Mutations in an antibody Fv designed against a DUF3108 domain-containing protein

The target was a DUF3108 domain-containing protein from the Bacteroidota/Chlorobiota group, and the binder was an antibody Fv.

Target sequence: MLKTIAIILSGFSLILAQQEEQHVWKVVNADNGTKFWYDASSVDTMKADRFNIWILETYQPPKQYEGIDGDVFRAKTLYTINLTTVKYGILKVRYYDLSNKEIFSFDYDKPMPPESIRFPYPITDDSILFYLIKELFGPKGEKLPKIN

Starting Fv: VH: EVQLQESGPSLVKPSQTLSLTCSVTGDSVSSDRWSWIRKFPGNKLEYMGYIRSDGTLYYHPSLKSRISITRDTSKNQYYLQLNSVTTEDTATYYCARGVGDYWGQGTSVTVSS VL: DIVLTQSPATLSVTPGDSVSLSCRASQSVEFFLHWYQQKSHESPRLLIKYINKRESGIPSRFSGSGSGTDFTLSINSVETEDFGMYFCQQVFEAPITFGGGTKLEIK

In silico complex, binder last:
Amino acid sequence: MLKTIAIILSGFSLILAQQEEQHVWKVVNADNGTKFWYDASSVDTMKADRFNIWILETYQPPKQYEGIDGDVFRAKTLYTINLTTVKYGILKVRYYDLSNKEIFSFDYDKPMPPESIRFPYPITDDSILFYLIKELFGPKGEKLPKIN
Amino acid sequence: EVQLQESGPSLVKPSQTLSLTCSVTGDSVSSDRWSWIRKFPGNKLEYMGYIRSDGTLYYHPSLKSRISITRDTSKNQYYLQLNSVTTEDTATYYCARGVGDYWGQGTSVTVSS
Amino acid sequence: DIVLTQSPATLSVTPGDSVSLSCRASQSVEFFLHWYQQKSHESPRLLIKYINKRESGIPSRFSGSGSGTDFTLSINSVETEDFGMYFCQQVFEAPITFGGGTKLEIK
């Protein structure tokens, strides 16, 4: 019974979580058919209007980028969110192939951008972050910031 | 450490085939993607195509009917062949690793009668 | 095809000036944007990849910023060896495209 974790460590997403990052994935099935996961453990440390959160996405068909060798089947992104301004930024990106091998890794927070440029992107009503906010603050989110 | 060097003719007549060689040192032509990029008079850069480590090819759609990229792993070289050239193909031709992290010195090719 | 529009076409400065070069994409390229320098009679050199990561050996006076469709290359205190052409490149989708370039020249 001992070391069941060691057996699971070979080749799975759990191995990545055990070696570098641990996540507690919670699924979101958005009204438009979009499906993604957020890291529920990230939610416990957020302030009311400022937080960072890991989002996991899967792609079928896989995404192909000219700047990356290999097909991207899974992506996790660490977003930084400012609900007061309704804007976000990206702090970390991790892309994975079909075998769940990490094929791309990039850190924008080394060093952390100054506050004035940390949230360059608006949260629009067609983005996964809009649906994330609805999930986290949804029925009680009648007081969400206006999203233009 | 990684070095690329283009070689081939500097003058080609219209309707002929342009053939260029890229010699690579410090890396293997079988271990990344290897590209041809050209710079027209007026500083316009065009990414012509590449050969990947597994041998798969990409060609710019405007060139697809007349371009060929090949390699010889035993010589650690890869090649550009551009058929049916016109004066519009006059440019400096570069070989490059990947999308452009290492470039050759470039070779000037004029297409003229 | 994704069009990258660089401005200004020419930027005349004195050594010691700080400058910003603009690159705008016709659609989002996310973070898949690189910057190149090409000095007279030289090949292009990769300066910055993925918006803001300087390549090894690139002086710290070069920095990149921006996102999505609007990108900036900044040079703090231009040195005489910095004069030349600067190109942005998108590597988001095929065909890979370059901007038309900005010429940085001595005033």

The site comprised a loop from Gln64 to Asp69, strand residues including Val93, Tyr95, Phe104 and Phe106, and further loop residues including Tyr108 and Tyr121. The prefixes H: and L: mark the binder's heavy and light chains, and target residues have no prefix. Numbering is sequential along each chain. All structures and mutational effects were inferred from computational predictions, and none was measured.

1. The H:R33Y form of the binder was predicted to grip the target far less tightly. In CDR-H1, H:Arg33 had formed salt bridges with Glu66 and Asp69 and a hydrogen bond to the Glu66 backbone. The mutant could not be placed reliably on the target, probably because neutral tyrosine cannot replace a positive charge between two carboxylates.

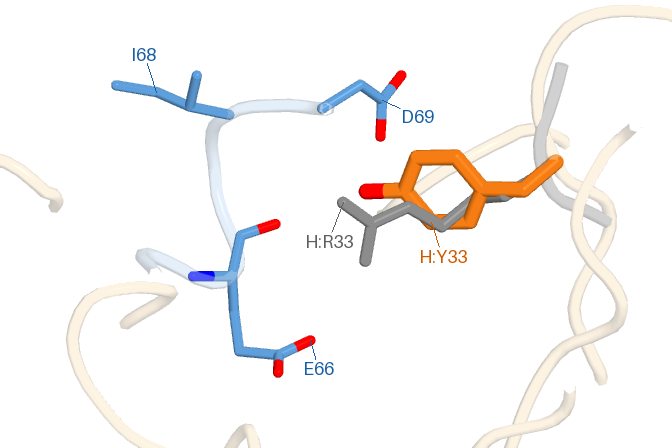
H:R33Y overlaid on the parent pose, with the old side chain gray, the new one orange and target residues Glu66, Ile68 and Asp69 blue. Each close-up shows one of several predicted models, with close polar atoms joined by dashes; only those that persist from model to model count as bonds in the text.

2. H:R33Y + H:Y50S + L:E93D was predicted to render the binder far less potent at binding. Besides the arginine, it replaced H:Tyr50, which had hydrogen-bonded to Glu66, and L:Glu93, which had only grazed that residue. No dependable binding mode emerged, and losing the arginine could alone have accounted for this.

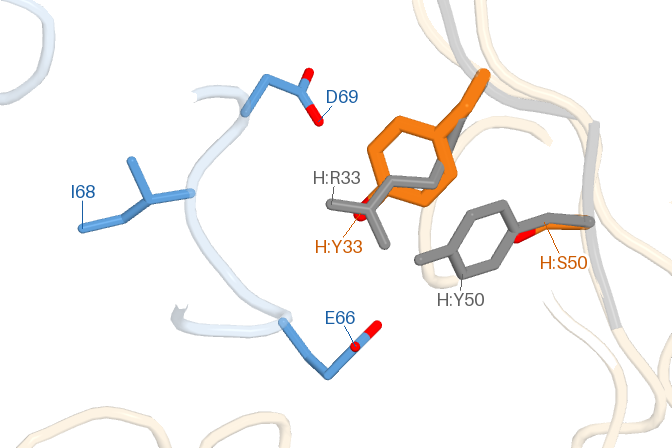
H:R33Y + H:Y50S overlaid on the parent pose beside Glu66, Ile68 and Asp69.

3. In mutant L:F32Q + L:Y50F + L:A94V, predicted binding was greatly diminished. L:Phe32 had rested against Tyr65 and Ile68, and L:Ala94 against Glu66, while L:Tyr50 had contacted Phe104 and Phe106 and hydrogen-bonded to the Gly67 backbone. The mutations removed a ring and a hydroxyl and added bulk, but the resulting complex was uncertain and their effects could not be separated.

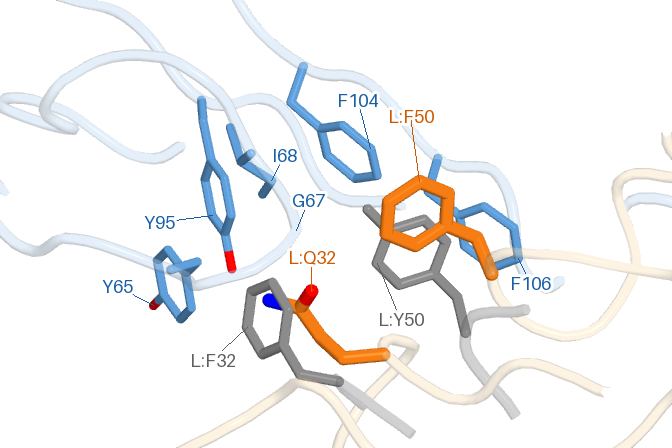
L:F32Q + L:Y50F with Tyr65, Gly67, Ile68, Phe104 and Phe106.

4. The L:F31K + L:F92H + L:A94K form had a much weaker predicted grip. L:Lys31 kept the Phe104 contact but exchanged packing against Val93 and Tyr95 for a hydrogen bond to Tyr95. L:His92 retained the contacts with Tyr65 and the Glu66 backbone, and L:Lys94 added a salt bridge to Glu66. The new polar bonds apparently did not repay the lost hydrophobic packing or the cost of burying charges.

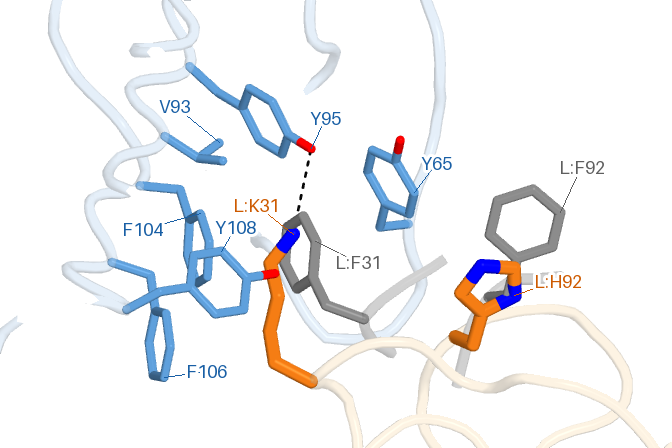
L:F31K + L:F92H with Tyr65, Val93, Tyr95 and Phe104.

5. L:F32A made the binder far less potent in the prediction. Alanine removed the CDR-L1 ring that had lain against Tyr65 and Ile68, and the binder's position became uncertain. This single mutation suggested that the target loop needed substantial nonpolar contact as well as charge pairing.

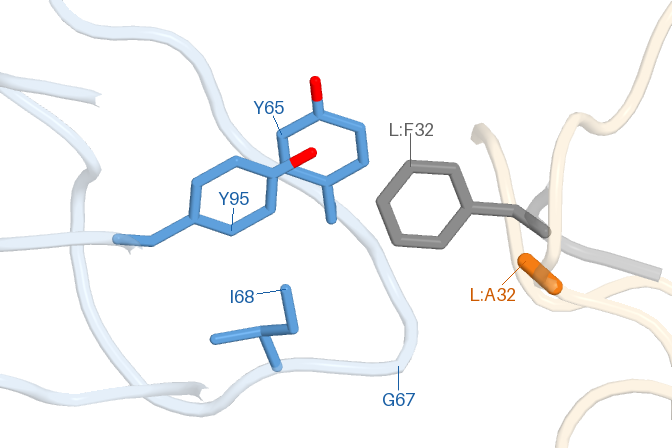
L:F32A with Tyr65, Gly67, Ile68 and Tyr95.

6. In mutant L:I51L, predicted binding was enhanced. L:Ile51 in CDR-L2 had only brushed Tyr108, and leucine made no consistent target contact, so the contacts did not explain the gain. Moving the side-chain branch away from the backbone may have suited the loop's conformation. This mutant replaced the starting Fv as the parent sequence.

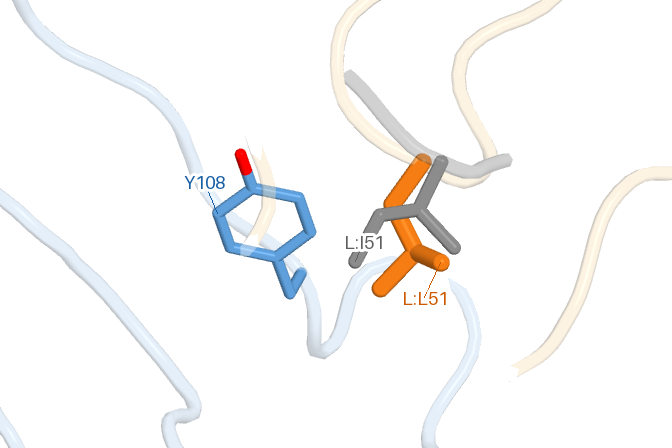
L:I51L beside Tyr108.

7. The H:R33I + H:Y50F + L:I96V form was predicted to hold the target much less tightly. All three original residues had met Glu66, through a salt bridge, a hydrogen bond and packing, respectively. The mutant had no well-defined placement, consistent with the earlier replacements of H:Arg33.

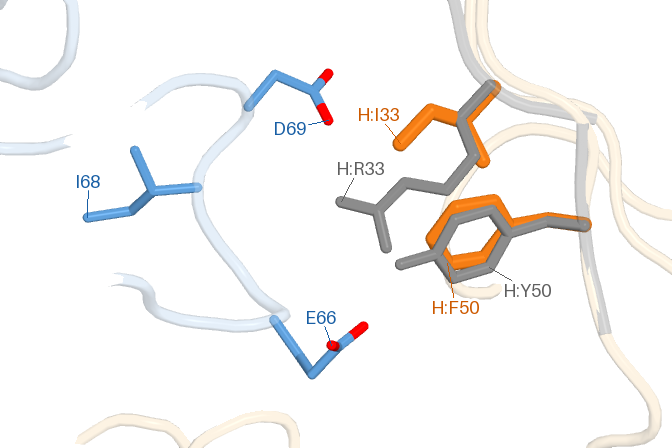
H:R33I + H:Y50F overlaid on the parent pose near Glu66, Ile68 and Asp69.

8. L:Y50L lowered the binder's predicted potency. Leucine still touched Phe104 but gave up the Phe106 contact and the hydrogen bond to the Gly67 backbone. L:Phe31 and L:Leu51 now reached Phe106, while framework residue L:Ser67 left Tyr121. The new packing seemed insufficient to offset these losses.

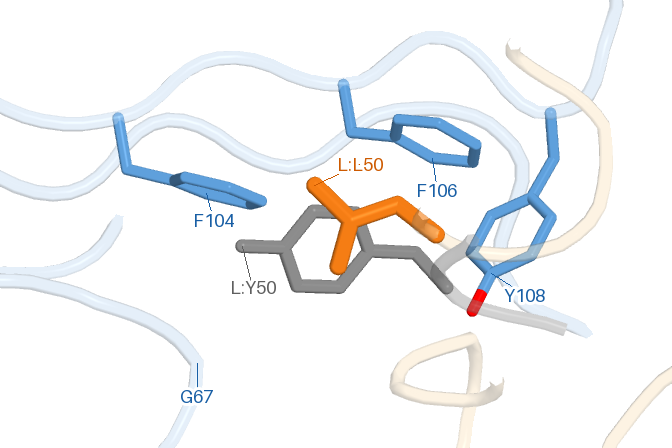
L:Y50L with Gly67, Phe104, Phe106 and Tyr108.

9. Mutant L:Y50N + L:N52L + L:F92I showed enhanced predicted binding and became the parent sequence. L:Asn50 kept only the Phe104 contact, L:Leu52 covered Phe106 and Tyr108 where asparagine had met Tyr108 alone, and L:Ile92 preserved the contacts with Tyr65 and the Glu66 backbone. Nearby, L:Phe31 and L:Leu51 gained Phe106 and L:Phe32 gained Phe104, while L:Phe31 lost Tyr108, L:Lys53 lost Phe106 and L:Ser67 lost Tyr121. Together the mutations appeared to give the two target phenylalanines better hydrophobic cover.

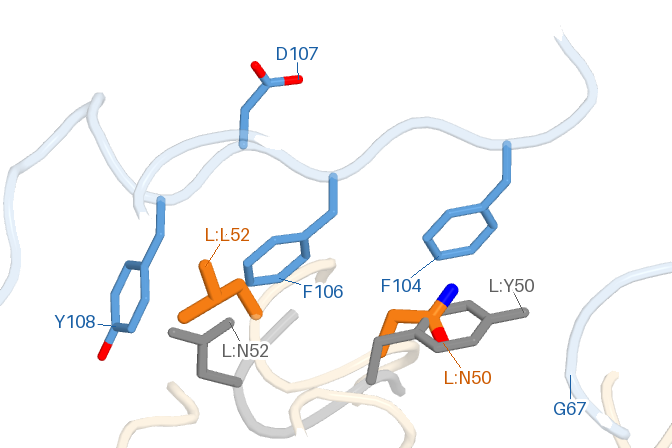
L:Y50N + L:N52L with Gly67, Phe104, Phe106 and Tyr108.

10. The L:N50Y form was predicted to grip far less tightly. The restored tyrosine touched Phe104 and Phe106 without recovering its hydrogen bond to Gly67. L:Lys53 and L:Ser67 regained their earlier contacts, but L:Phe31 and L:Leu51 lost Phe106, and L:Phe32 lost Phe104. The reversion showed that L:Asn50 mattered in this background, perhaps by leaving its neighbors room. Removing the ring was unlikely to be the whole explanation, since leucine had fared worse than tyrosine in the previous parent sequence.

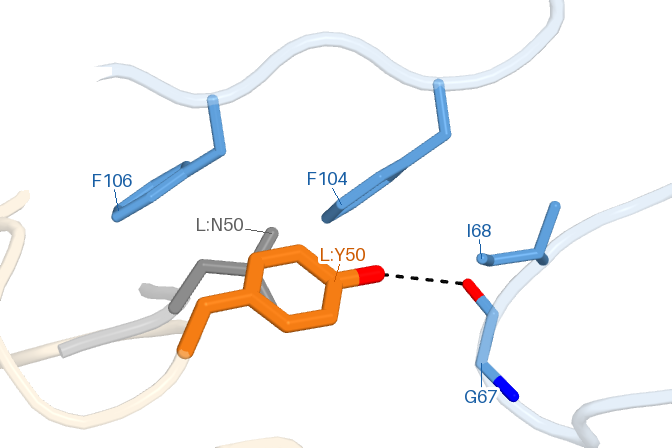
L:N50Y with Gly67, Ile68, Phe104 and Phe106.

11. L:L52F was computed to render the binder much less potent. Phenylalanine met Phe106 and Tyr108 as leucine had, but two contacts elsewhere disappeared: a salt bridge from H:Arg52 to Asp69, and packing between L:Ser67 and Pro120. The larger, stiffer side chain may have shifted the way the whole Fv sat.

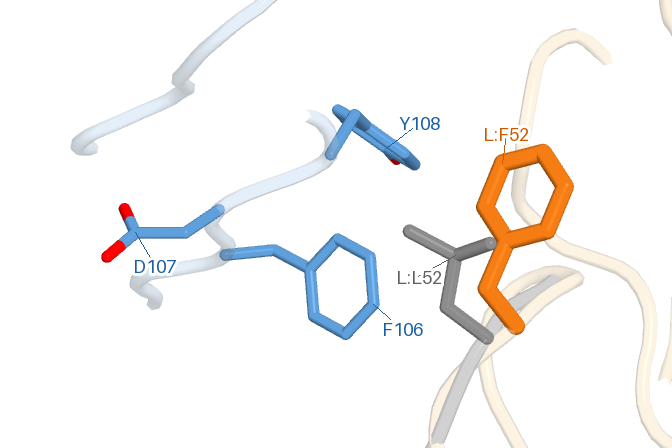
L:L52F with Phe106, Asp107 and Tyr108.

12. In mutant L:E30I + L:L52N, predicted binding was diminished. L:Glu30 had skimmed Tyr65, Tyr95 and Tyr121, whereas isoleucine lightly touched Ile90. L:Asn52 lost Tyr108 and scarcely reached Phe106, which L:Lys53 now contacted, and the H:Arg52 salt bridge to Asp69 was again absent. Loss of the leucine packing was a plausible cause, although it was not tested alone.

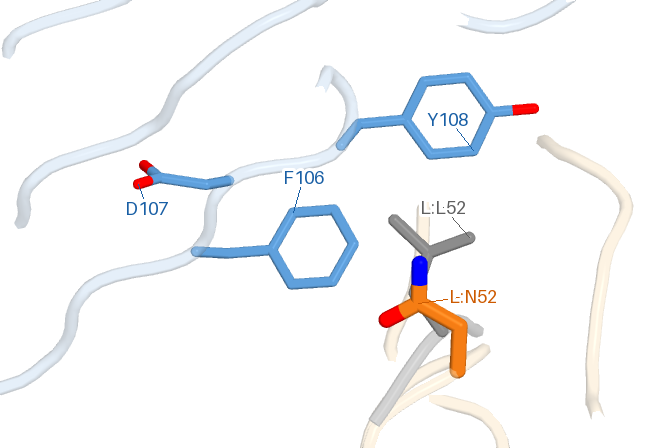
L:L52N with Phe106, Asp107 and Tyr108.

13. The L:S28V + L:E30L form was predicted to grip more tightly and became the parent sequence. In CDR-L1, L:Val28 packed against Tyr121, which serine had only grazed, while L:Leu30 made glancing contact with Ile90 and Tyr121. L:Ser67 also gained a hydrogen bond to the Ile117 backbone. Nonpolar side chains probably suited this hydrophobic edge better than serine and glutamate, but neither mutation could be credited separately.

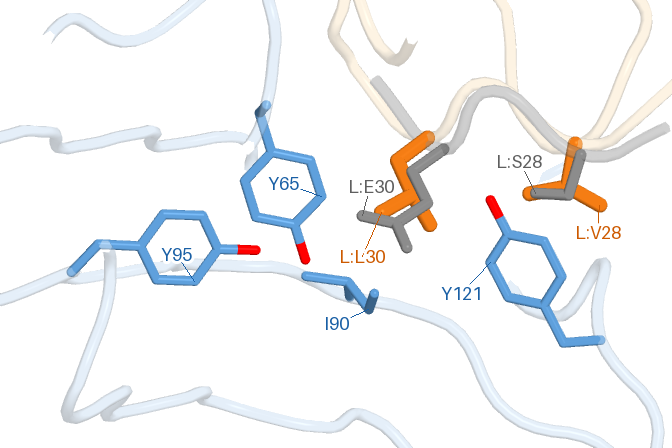
L:S28V + L:E30L with Tyr65, Ile90, Tyr95 and Tyr121.

14. H:R52Q + L:V91P + L:I92V sharply reduced predicted potency. H:Arg52 had paired with Asp69. In CDR-L3, L:Val91 had made backbone-to-backbone hydrogen bonds with Glu66 and Gly67, and L:Ile92 had made one with Glu66 while touching Tyr65. Glutamine lacks the charge, proline constrains the backbone and has no amide hydrogen, and valine is shorter than isoleucine. Any of these could have contributed, as the mutant complex was too uncertain to interpret.

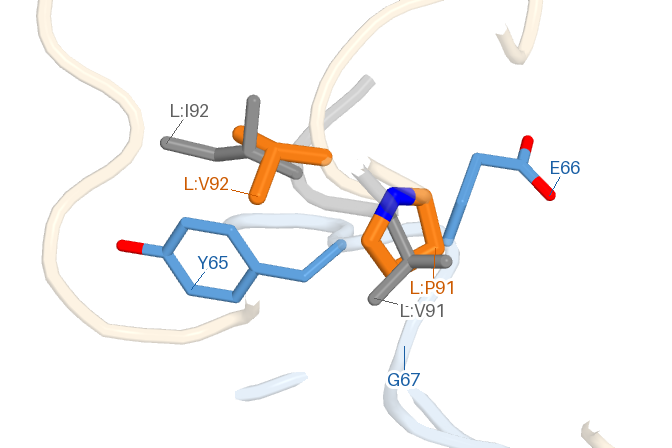
L:V91P + L:I92V overlaid on the parent pose beside Tyr65, Glu66 and Gly67.

15. In mutant L:L30I + L:L51M + L:L52Y, computed binding was greatly diminished. L:Ile30 remained peripheral, and L:Met51 kept Tyr108 but lost Phe106. L:Tyr52 retained both aromatic contacts, reached Asp107 and hydrogen-bonded to the backbones of Asp107 and Tyr108. However, L:Val28 lost Tyr121, L:Phe31 lost Tyr95 and L:Phe32 lost Phe104. As with L:L52F, a ring at this position may have been accommodated at the expense of contacts elsewhere.

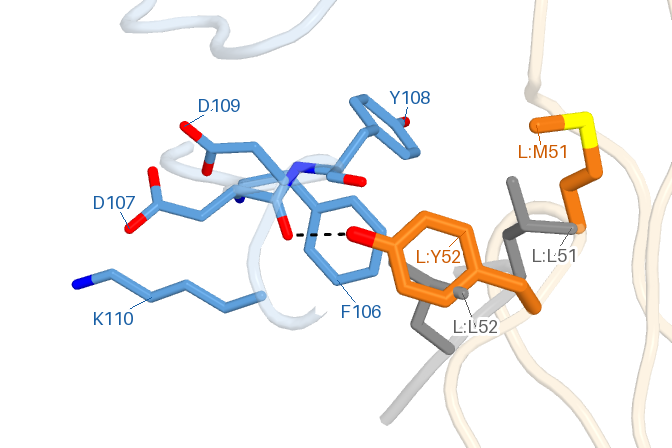
L:L51M + L:L52Y with Phe106, Asp107 and Tyr108.

16. The L:F32L + L:N50R form was predicted to grip less tightly. L:Leu32 maintained the packing against Tyr65 and Ile68 but no longer reached Phe104. L:Arg50 contacted Phe104 as asparagine had, without forming a salt bridge. Either the shorter reach of leucine or a bulky, unpaired charge could have explained the decline.

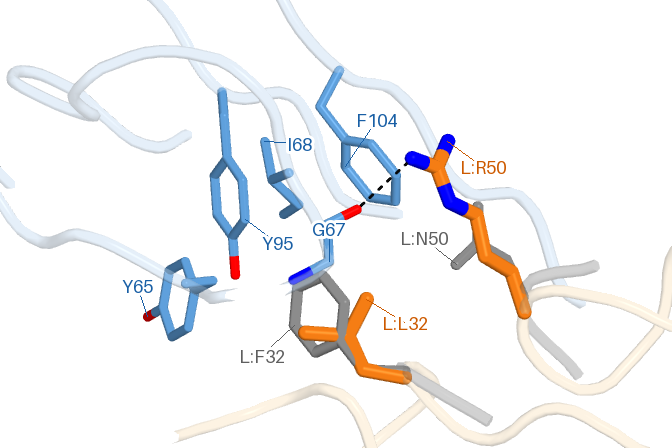
L:F32L + L:N50R with Tyr65, Ile68 and Phe104.

The best design overall was mutant 13, whose predicted binding was far better than that of the starting Fv and whose interface was modelled with confidence. It carried L:S28V + L:E30L + L:Y50N + L:I51L + L:N52L + L:F92I, with the heavy chain unchanged.

Final Fv: VH: EVQLQESGPSLVKPSQTLSLTCSVTGDSVSSDRWSWIRKFPGNKLEYMGYIRSDGTLYYHPSLKSRISITRDTSKNQYYLQLNSVTTEDTATYYCARGVGDYWGQGTSVTVSS VL: DIVLTQSPATLSVTPGDSVSLSCRASQVVLFFLHWYQQKSHESPRLLIKNLLKRESGIPSRFSGSGSGTDFTLSINSVETEDFGMYFCQQVIEAPITFGGGTKLEIK

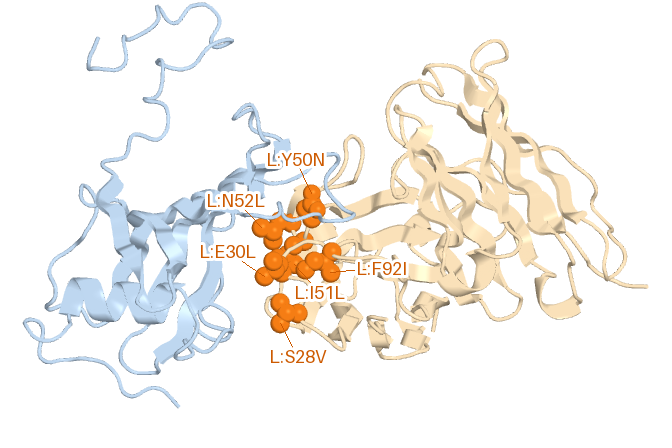
The final complex, with the target pale blue, the binder pale orange and side chains that differ from the start shown as orange spheres.

At the target's acidic loop, the predictions favored positive charge and hydrogen bonding. H:Arg33, paired with Glu66 and Asp69, had the clearest support. H:Arg52, the H:Tyr50 hydroxyl and the backbone of L:Val91 and L:Ile92 completed this network, although these positions were mutated only in combinations.

Across the aromatic surface, the predictions favored hydrophobic side chains of matching size: rings at L:Phe31 and L:Phe32, a compact L:Asn50 beside them, L:Leu51 and L:Leu52 over Phe106 and Tyr108, and the aliphatic pair L:Val28 and L:Leu30 near Tyr121. They disfavored neutralizing H:Arg33, truncating L:Phe32, replacing L:Leu52 with an aromatic residue, and restoring L:Tyr50 once its neighbors had repacked. Mutants that gained polar bonds while giving up hydrophobic packing were also predicted to bind less well.